User: My target is a bacterial DUF1259 domain-containing protein: MFSVPAMGVATAINLQATGATTAVATGDFVLIASEENPVARALRANGIAVTALHSHMLNENPRLLFMHFWGEGDAVKLARGLRAALDQMDIKRT

The starting binder is a nanobody: QVQLQESGGGLVQAGGSLRLSCAASGSTLRHDFVGWYRQAPGKQREFVAISILSSTAYAGSVKGRFTISRDNAKNTVYLQMNSLEPEDTAVYYCNVIVGSDVYWGQGTQVTVSA

Modelled complex:
Amino acid sequence: MFSVPAMGVATAINLQATGATTAVATGDFVLIASEENPVARALRANGIAVTALHSHMLNENPRLLFMHFWGEGDAVKLARGLRAALDQMDIKRT
Amino acid sequence: QVQLQESGGGLVQAGGSLRLSCAASGSTLRHDFVGWYRQAPGKQREFVAISILSSTAYAGSVKGRFTISRDNAKNTVYLQMNSLEPEDTAVYYCNVIVGSDVYWGQGTQVTVSA
């Protein structure tokens, strides 16, 4: 689980099958500022669109960002792209 | 190097249940994408179930009947298959995605008789 436990928010990934080998992936990454660019680059490099970016709260510390994404295609390729994005996050936060 | 071993397949009558297991070595599964796929003779390998973080997704043909789960302490992922139908007959494979690599198991045969 990639989350910020003290704040009760977590990265959410939703996959829905669209065919025998294909799926749609949607959701949001909960990020700190240093993770924003690396995660966005990993998503885009793997054909996953970043559809929105917004803060959790205007004046919180640490500042949390929600990065929304959308991807469609081969389920294994989508999973690889999402894994690459997760790899840009601090795994110890879970 | 990650290695995966499926087990729990076998012959079952329609309406029955099986639980497949996929034990991993060489990596922990806690943060990885894990999935179940199947391939019937003469057909392409198709998606069955995927798990990542707290999220799961299922192929439409198995939704409501199959459940993917994990036991992180045992480094094992499961596929609980209920209300089995003859069209569920296939070799079932688990996979895991570690970094940029996809690792597949050797497969376990599930045969559902009418």

How does it sit on the target?

Reply: All structures and outcomes here are computed, and none is measured. Numbering runs sequentially along each chain, without an antibody scheme.

In CDR1, D32 forms a salt bridge with target R83, F33 rests against target A79, L82 and R83, and H31 makes a backbone hydrogen bond with that same arginine. CDR2 covers the target's hydrophobic I13, L15 and L86, while CDR3 lies along the target helix bearing V76, A79 and R80. The framework also contributes, with Y37 against target V76 and F47 against target A17.

User: With that as the baseline, what do I52F and S100P do?

Reply: Predicted affinity is essentially unchanged, so the baseline stays. F52 meets target I13 and L86 as isoleucine does, and P100 keeps the backbone hydrogen bond with target R80. The larger ring seems to fit without adding anything.

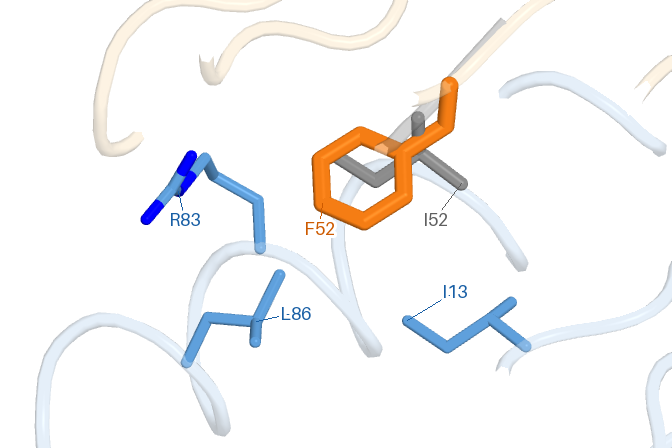
I52F beside target I13, R83 and L86, with the old side chain gray, the new one orange and target residues blue. These views use one predicted model apiece and draw its polar contacts as dashes; the text follows the consensus of the predictions, so the two can differ.

User: What about I97V with G99S?

Reply: Predicted affinity increases, and this mutant becomes the baseline. Though a carbon shorter, V97 still contacts target A79, R80 and R83. S99, like the glycine, only grazes target R83 and D87. These contacts neither explain the gain nor assign it to one mutation.

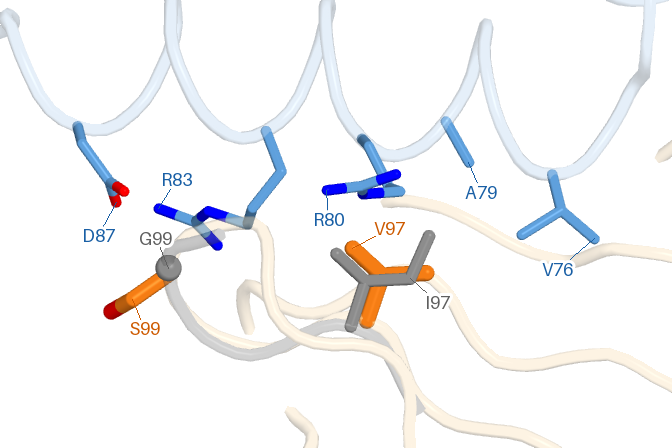
I97V and G99S with target V76, A79, R80, R83 and D87.

User: And V98G, between those two?

Reply: The predicted effect is positive, and G98 joins the baseline. Either residue only brushes target R83, but contacts shift elsewhere. H31 leaves target F2, settles against target I91 and hydrogen-bonds to target T94. V97 loses target R83, and S100 loses its bond with target R80. Glycine may let CDR3 settle differently, though the cause is unclear.

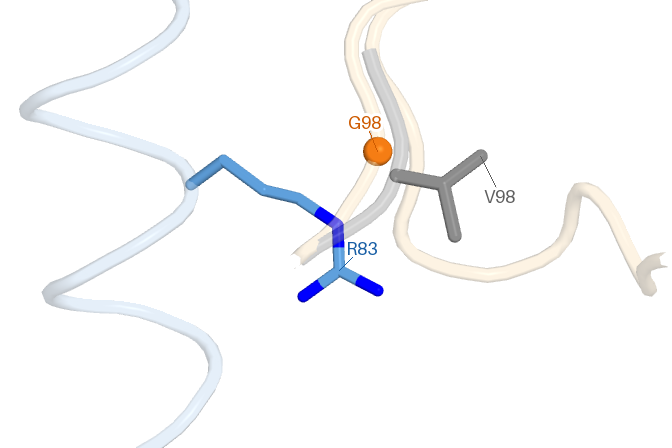
V98G beside target R83.

User: How does the R30G, S99R mutant fare?

Reply: Predicted affinity decreases, so neither is kept. In the current baseline, S99 hydrogen-bonds to target D87. R99 makes a salt bridge there but also brings positive charge near target R83, which may offset the attraction. G30 gives up faint contact with target I91 and T94, and H31 loses its backbone bond with target R83.

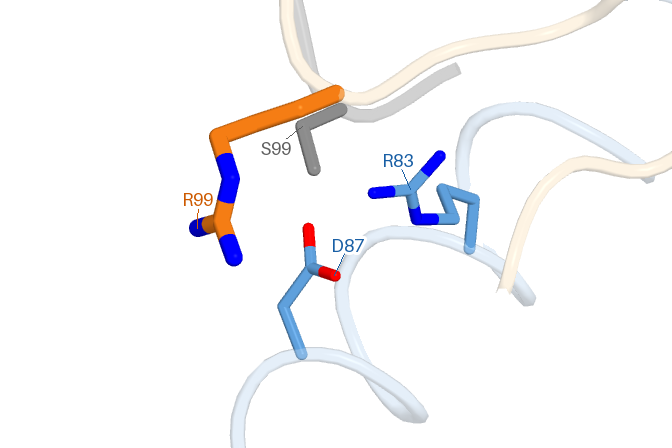
S99R with target R83 and D87.

User: What happens with H31Y and F33V?

Reply: The predicted effect is neutral, and the baseline stands. Y31 loses histidine's contacts with target R83, I91 and T94. Where F33 spans target I13, L15, A79, L82 and R83, the small valine reaches only R83. New contacts from L53 to target L86 and S55 to target I13 might compensate.

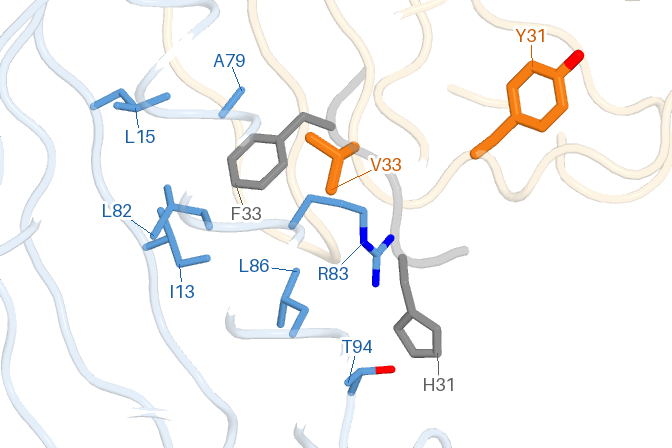
H31Y and F33V with target I13, L15, A79, L82, R83, L86 and T94.

User: What does D32E do?

Reply: It decreases predicted affinity, so D32 stays. Glutamate carries the same charge, yet the salt bridge with target R83 disappears, as does the bond from H31 to target T94. The extra methylene probably puts the carboxylate out of position.

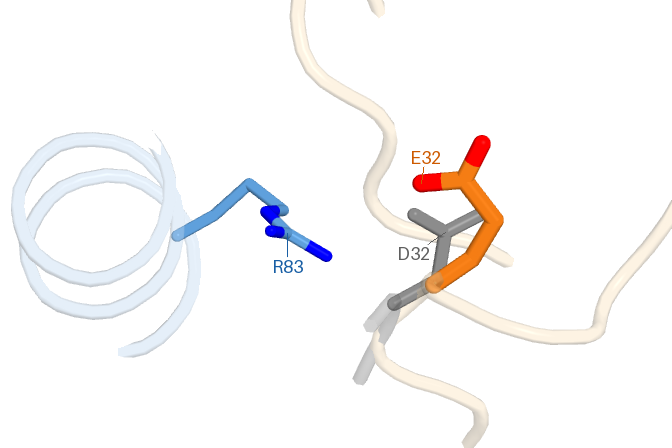
D32E beside target R83.

User: And R30Y with S55H?

Reply: The predicted effect is negative, and both are dropped. S55 in CDR2 hydrogen-bonds to the backbone of target I13. H55 bonds instead to the backbone of target T11 and T94 and leans on target A12 and I13. Y30 makes no lasting contact, and H31 loses target T94. The small serine may suit this strand better, but either mutation could be responsible.

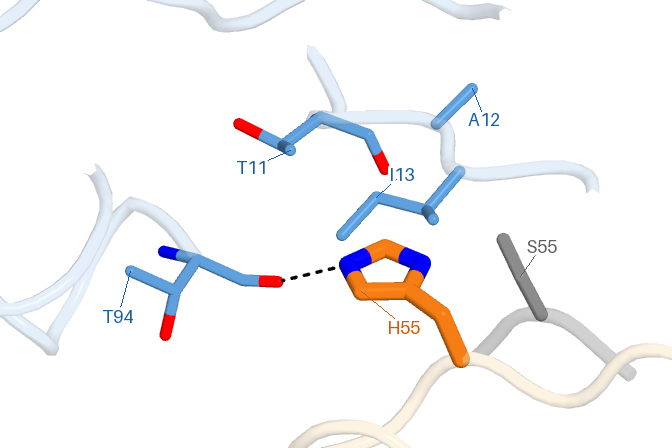
S55H with target T11, A12, I13 and T94.

User: How about V102Y?

Reply: Predicted affinity decreases, and V102 remains. This CDR3 valine touches both V76 and R80 on the target helix, whereas tyrosine keeps only R80. H31 also loses its bond to target T94. A compact hydrophobic side chain appears to fit this spot better than a long aromatic one.

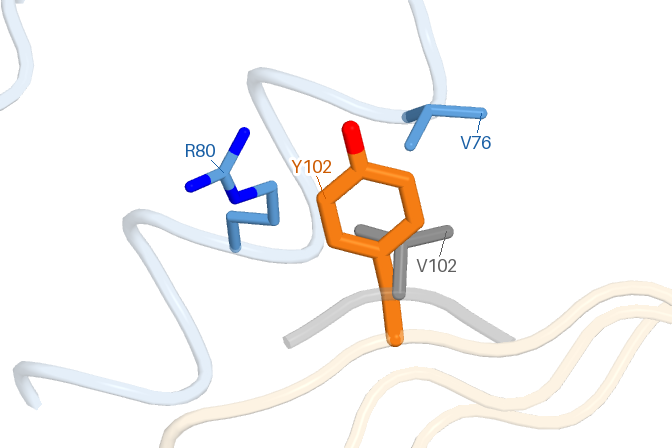
V102Y with target V76 and R80.

User: What follows from V97I and S100A?

Reply: The pair decreases predicted affinity and is discarded. I97 adds target R83 to valine's contacts with target A79 and R80. A100 loses serine's light touch on target R80, and the bond from H31 to target T94 goes. Extra contact at one position need not improve the whole interface.

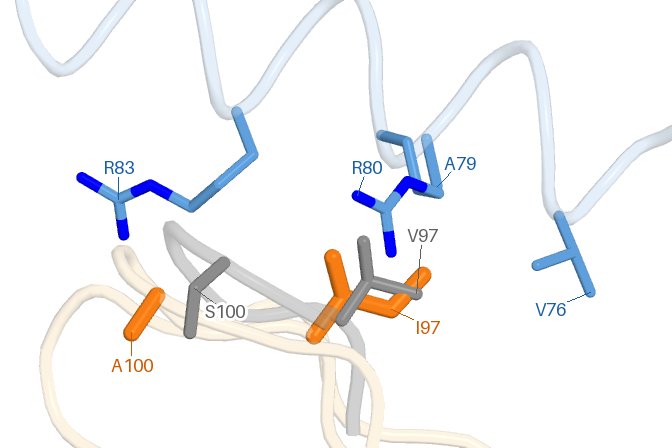
V97I and S100A with target V76, A79, R80 and R83.

User: And S99L with S100K?

Reply: This mutant has a negative predicted effect, leaving the baseline as it is. Leucine replaces the hydrogen bond to target D87 with a nonpolar contact, probably a poor match for a carboxylate. K100, like serine, only skims target R80, although its positive charge may be unwelcome there.

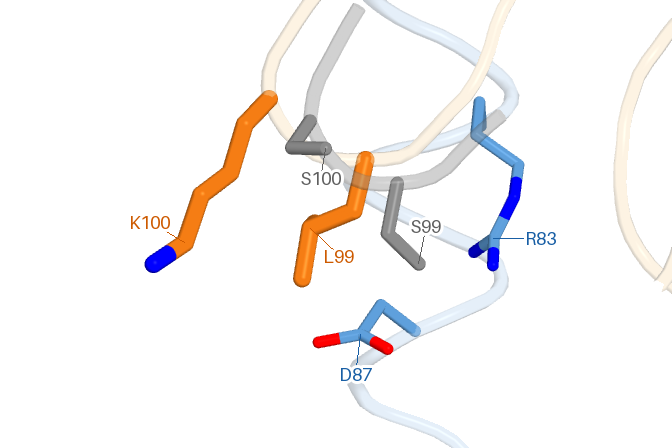
S99L and S100K with target R83 and D87.

User: What does G98T do alone?

Reply: Predicted affinity holds level, and G98 is retained. Both residues have only marginal contact with target R83. Threonine is branched like the original valine, so the earlier gain cannot simply mean that this position needs glycine.

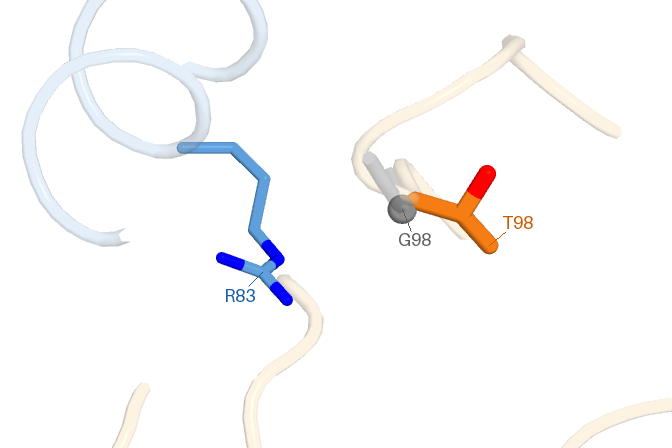
G98T beside target R83.

User: What about V97D and S100A?

Reply: Predicted affinity decreases sharply, and the mutant is rejected. It cannot be placed reliably on the target, so its contacts are unknown. V97 normally sits against target A79 and R80, while S100 is peripheral. The cost of burying a charge at position 97 is a plausible cause, especially as S100A does less harm when paired with isoleucine.

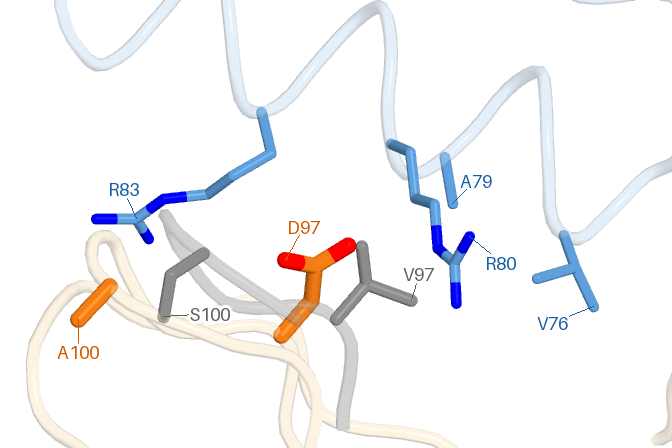
V97D and S100A with target V76, A79, R80 and R83.

User: How do S99H and V102S compare with the baseline?

Reply: Their predicted effect is negative, so neither carries forward. H99 preserves the hydrogen bond to target D87 and also rests against it. S102 loses target V76 and scarcely reaches target R80. That lost hydrophobic contact is the likelier cause, consistent with V102Y.

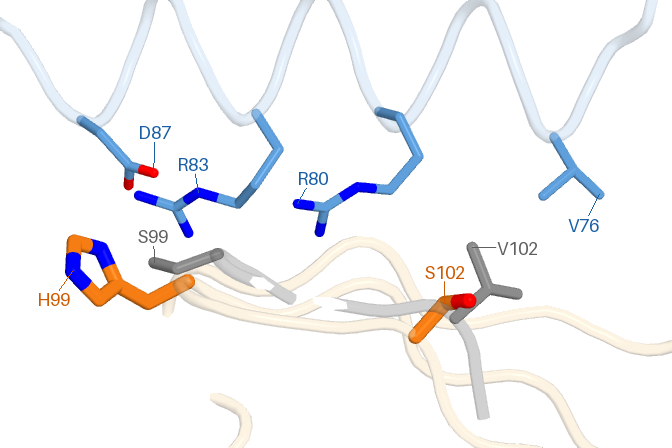
S99H and V102S with target V76, R80, R83 and D87.

User: And S55P with N95E?

Reply: There is a large decrease in predicted affinity, and both are discarded. No dependable binding arrangement emerges. Proline lacks the hydroxyl that bonds to the backbone of target I13, and it constrains CDR2. Glutamate introduces charge where N95 lightly touches the target's hydrophobic V76. Either could be disruptive.

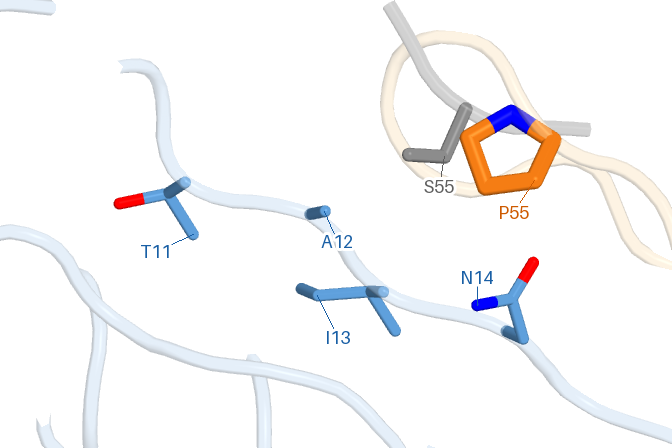
S55P with target T11, A12, I13 and N14.

User: What do H31Y and I50V do together?

Reply: They increase predicted affinity and enter the baseline. Y31 keeps the backbone bond with target R83 and the contact with target I91, though not the bond to target T94. V50 in CDR2 meets target L15 just as isoleucine does. These contacts leave the gain unexplained. Y31 engages the target here but not alongside F33V, suggesting that its placement depends on its neighbors.

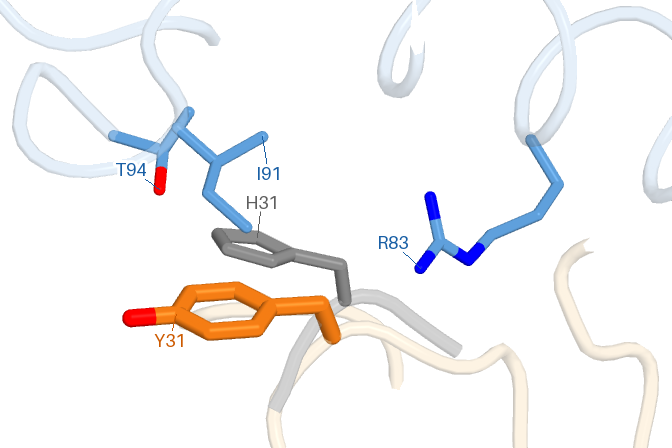
H31Y with target R83, I91 and T94.

User: What about D32K and G98F?

Reply: Predicted affinity decreases, so the baseline holds. K32 reverses the charge and loses the salt bridge with target R83, while F98 only grazes target R80 and R83. F33 loses its contact with target R83 too, and S99 loses a hydrogen bond it now makes there. New backbone bonds from S99 and S100 to target R80 apparently cannot make up the difference.

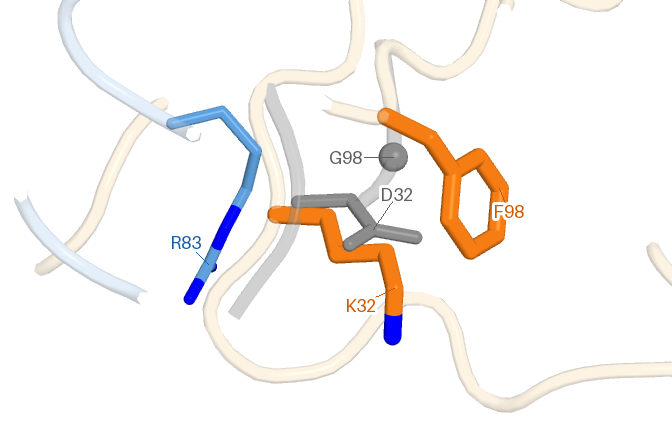
D32K and G98F beside target R83.

User: How does Y31R with I52T turn out?

Reply: The predicted effect is strongly negative, and neither is kept. R31 adds a salt bridge with target D87 and hydrogen bonds to target L86 and T94, but sits near the positive target R83. T52 adds a bond to the backbone of target I13. Meanwhile S99 loses target D87, and F33 loses target L15. Repulsion and reduced hydrophobic contact may outweigh the new polar bonds.

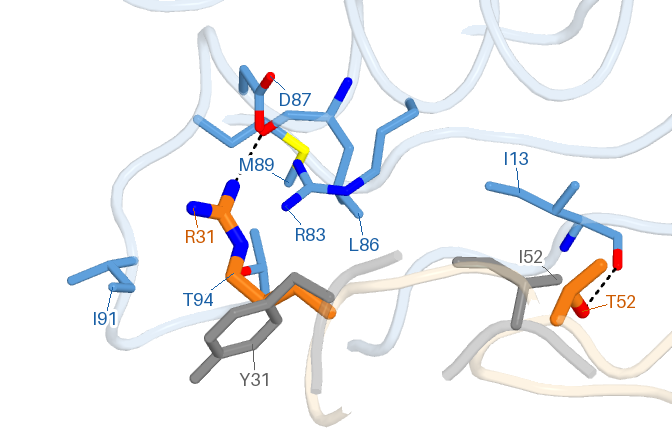
Y31R and I52T with target I13, R83, L86, D87, I91 and T94.

User: And V97I with G98T?

Reply: Predicted affinity decreases steeply, so V97 and G98 stay. I97 reaches target V76 as well as A79 and R80, T98 hardly meets target R83, and S99 loses its bond to that arginine. G98T alone is neutral on an earlier baseline, which points toward isoleucine or the combined bulk, though the contacts hardly explain so large a drop.

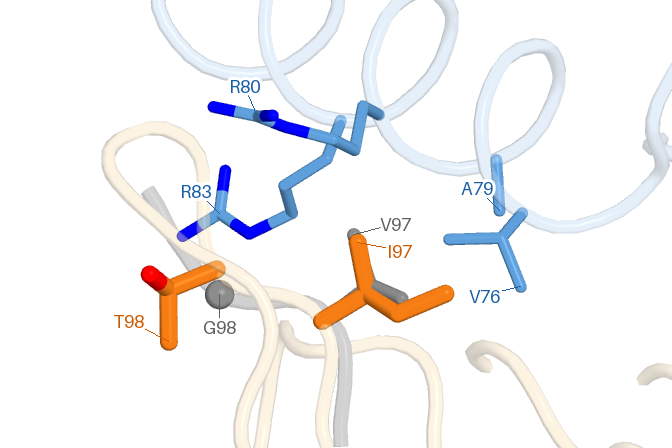
V97I and G98T with target V76, A79, R80 and R83.

User: What is the effect of L29I and D101G?

Reply: Predicted affinity increases, making this mutant the baseline. Position 29 in CDR1 has no stable target contact with either side chain, and G101 in CDR3 gives up aspartate's faint contact with target R80. Elsewhere, L53 gains target T11. Any benefit is probably indirect, perhaps through loop shape, and cannot be assigned to either mutation.

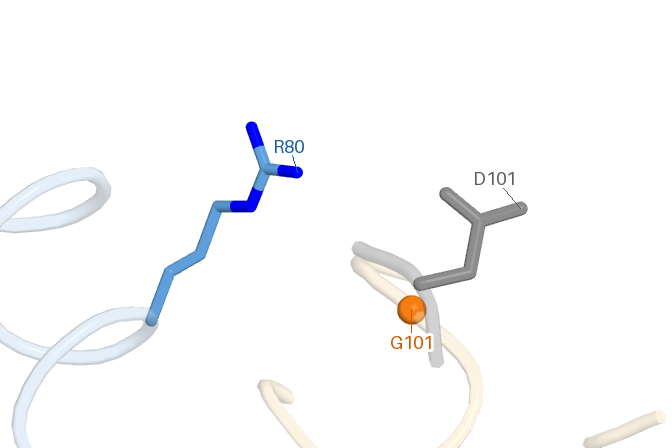
D101G beside target R80.

User: Which design is best overall?

Reply: The one carrying L29I, H31Y, I50V, I97V, V98G, G99S and D101G. Its predicted affinity is far above that of the start, and its interface is modelled with confidence.

Its sequence is: QVQLQESGGGLVQAGGSLRLSCAASGSTIRYDFVGWYRQAPGKQREFVAVSILSSTAYAGSVKGRFTISRDNAKNTVYLQMNSLEPEDTAVYYCNVVGSSGVYWGQGTQVTVSA

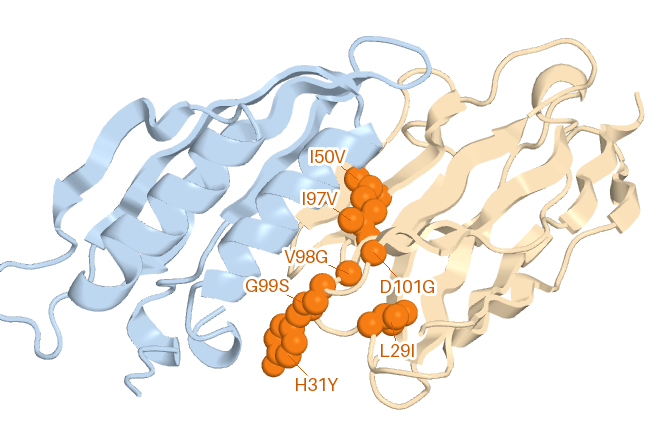
The final complex, with the target pale blue, the binder pale orange and side chains that differ from the start as orange spheres.

User: So what does this target want from a binder?

Reply: The predictions favor well-placed polar partners around target R83: a short acidic D32 for the salt bridge, a backbone bond from position 31, and a small S99 that also bonds to target D87. Along the same helix they favor compact hydrophobic residues, with V97 against target A79 and R80, and V102 against target V76 and R80.

The favored design covers target I13 and L15 with nonpolar F33, V50, I52 and A57, although mutants with other hydrophobic residues at 33 and 52 are tolerated. S55 bonds to that strand's backbone. Framework Y37 and W104 cover target V76, and F47 makes a backbone bond with target A20. Glycine is suitable at 98 and 101, which have little direct contact.

The predictions disfavor lengthening D32 or placing tyrosine at 102. Judging from paired mutations, they also disfavor positive charge near target R83, a larger or charged residue at 97, serine at 102, and replacing S55 or S99. Added contacts alone are a poor guide, since several mutants gain them while losing predicted affinity.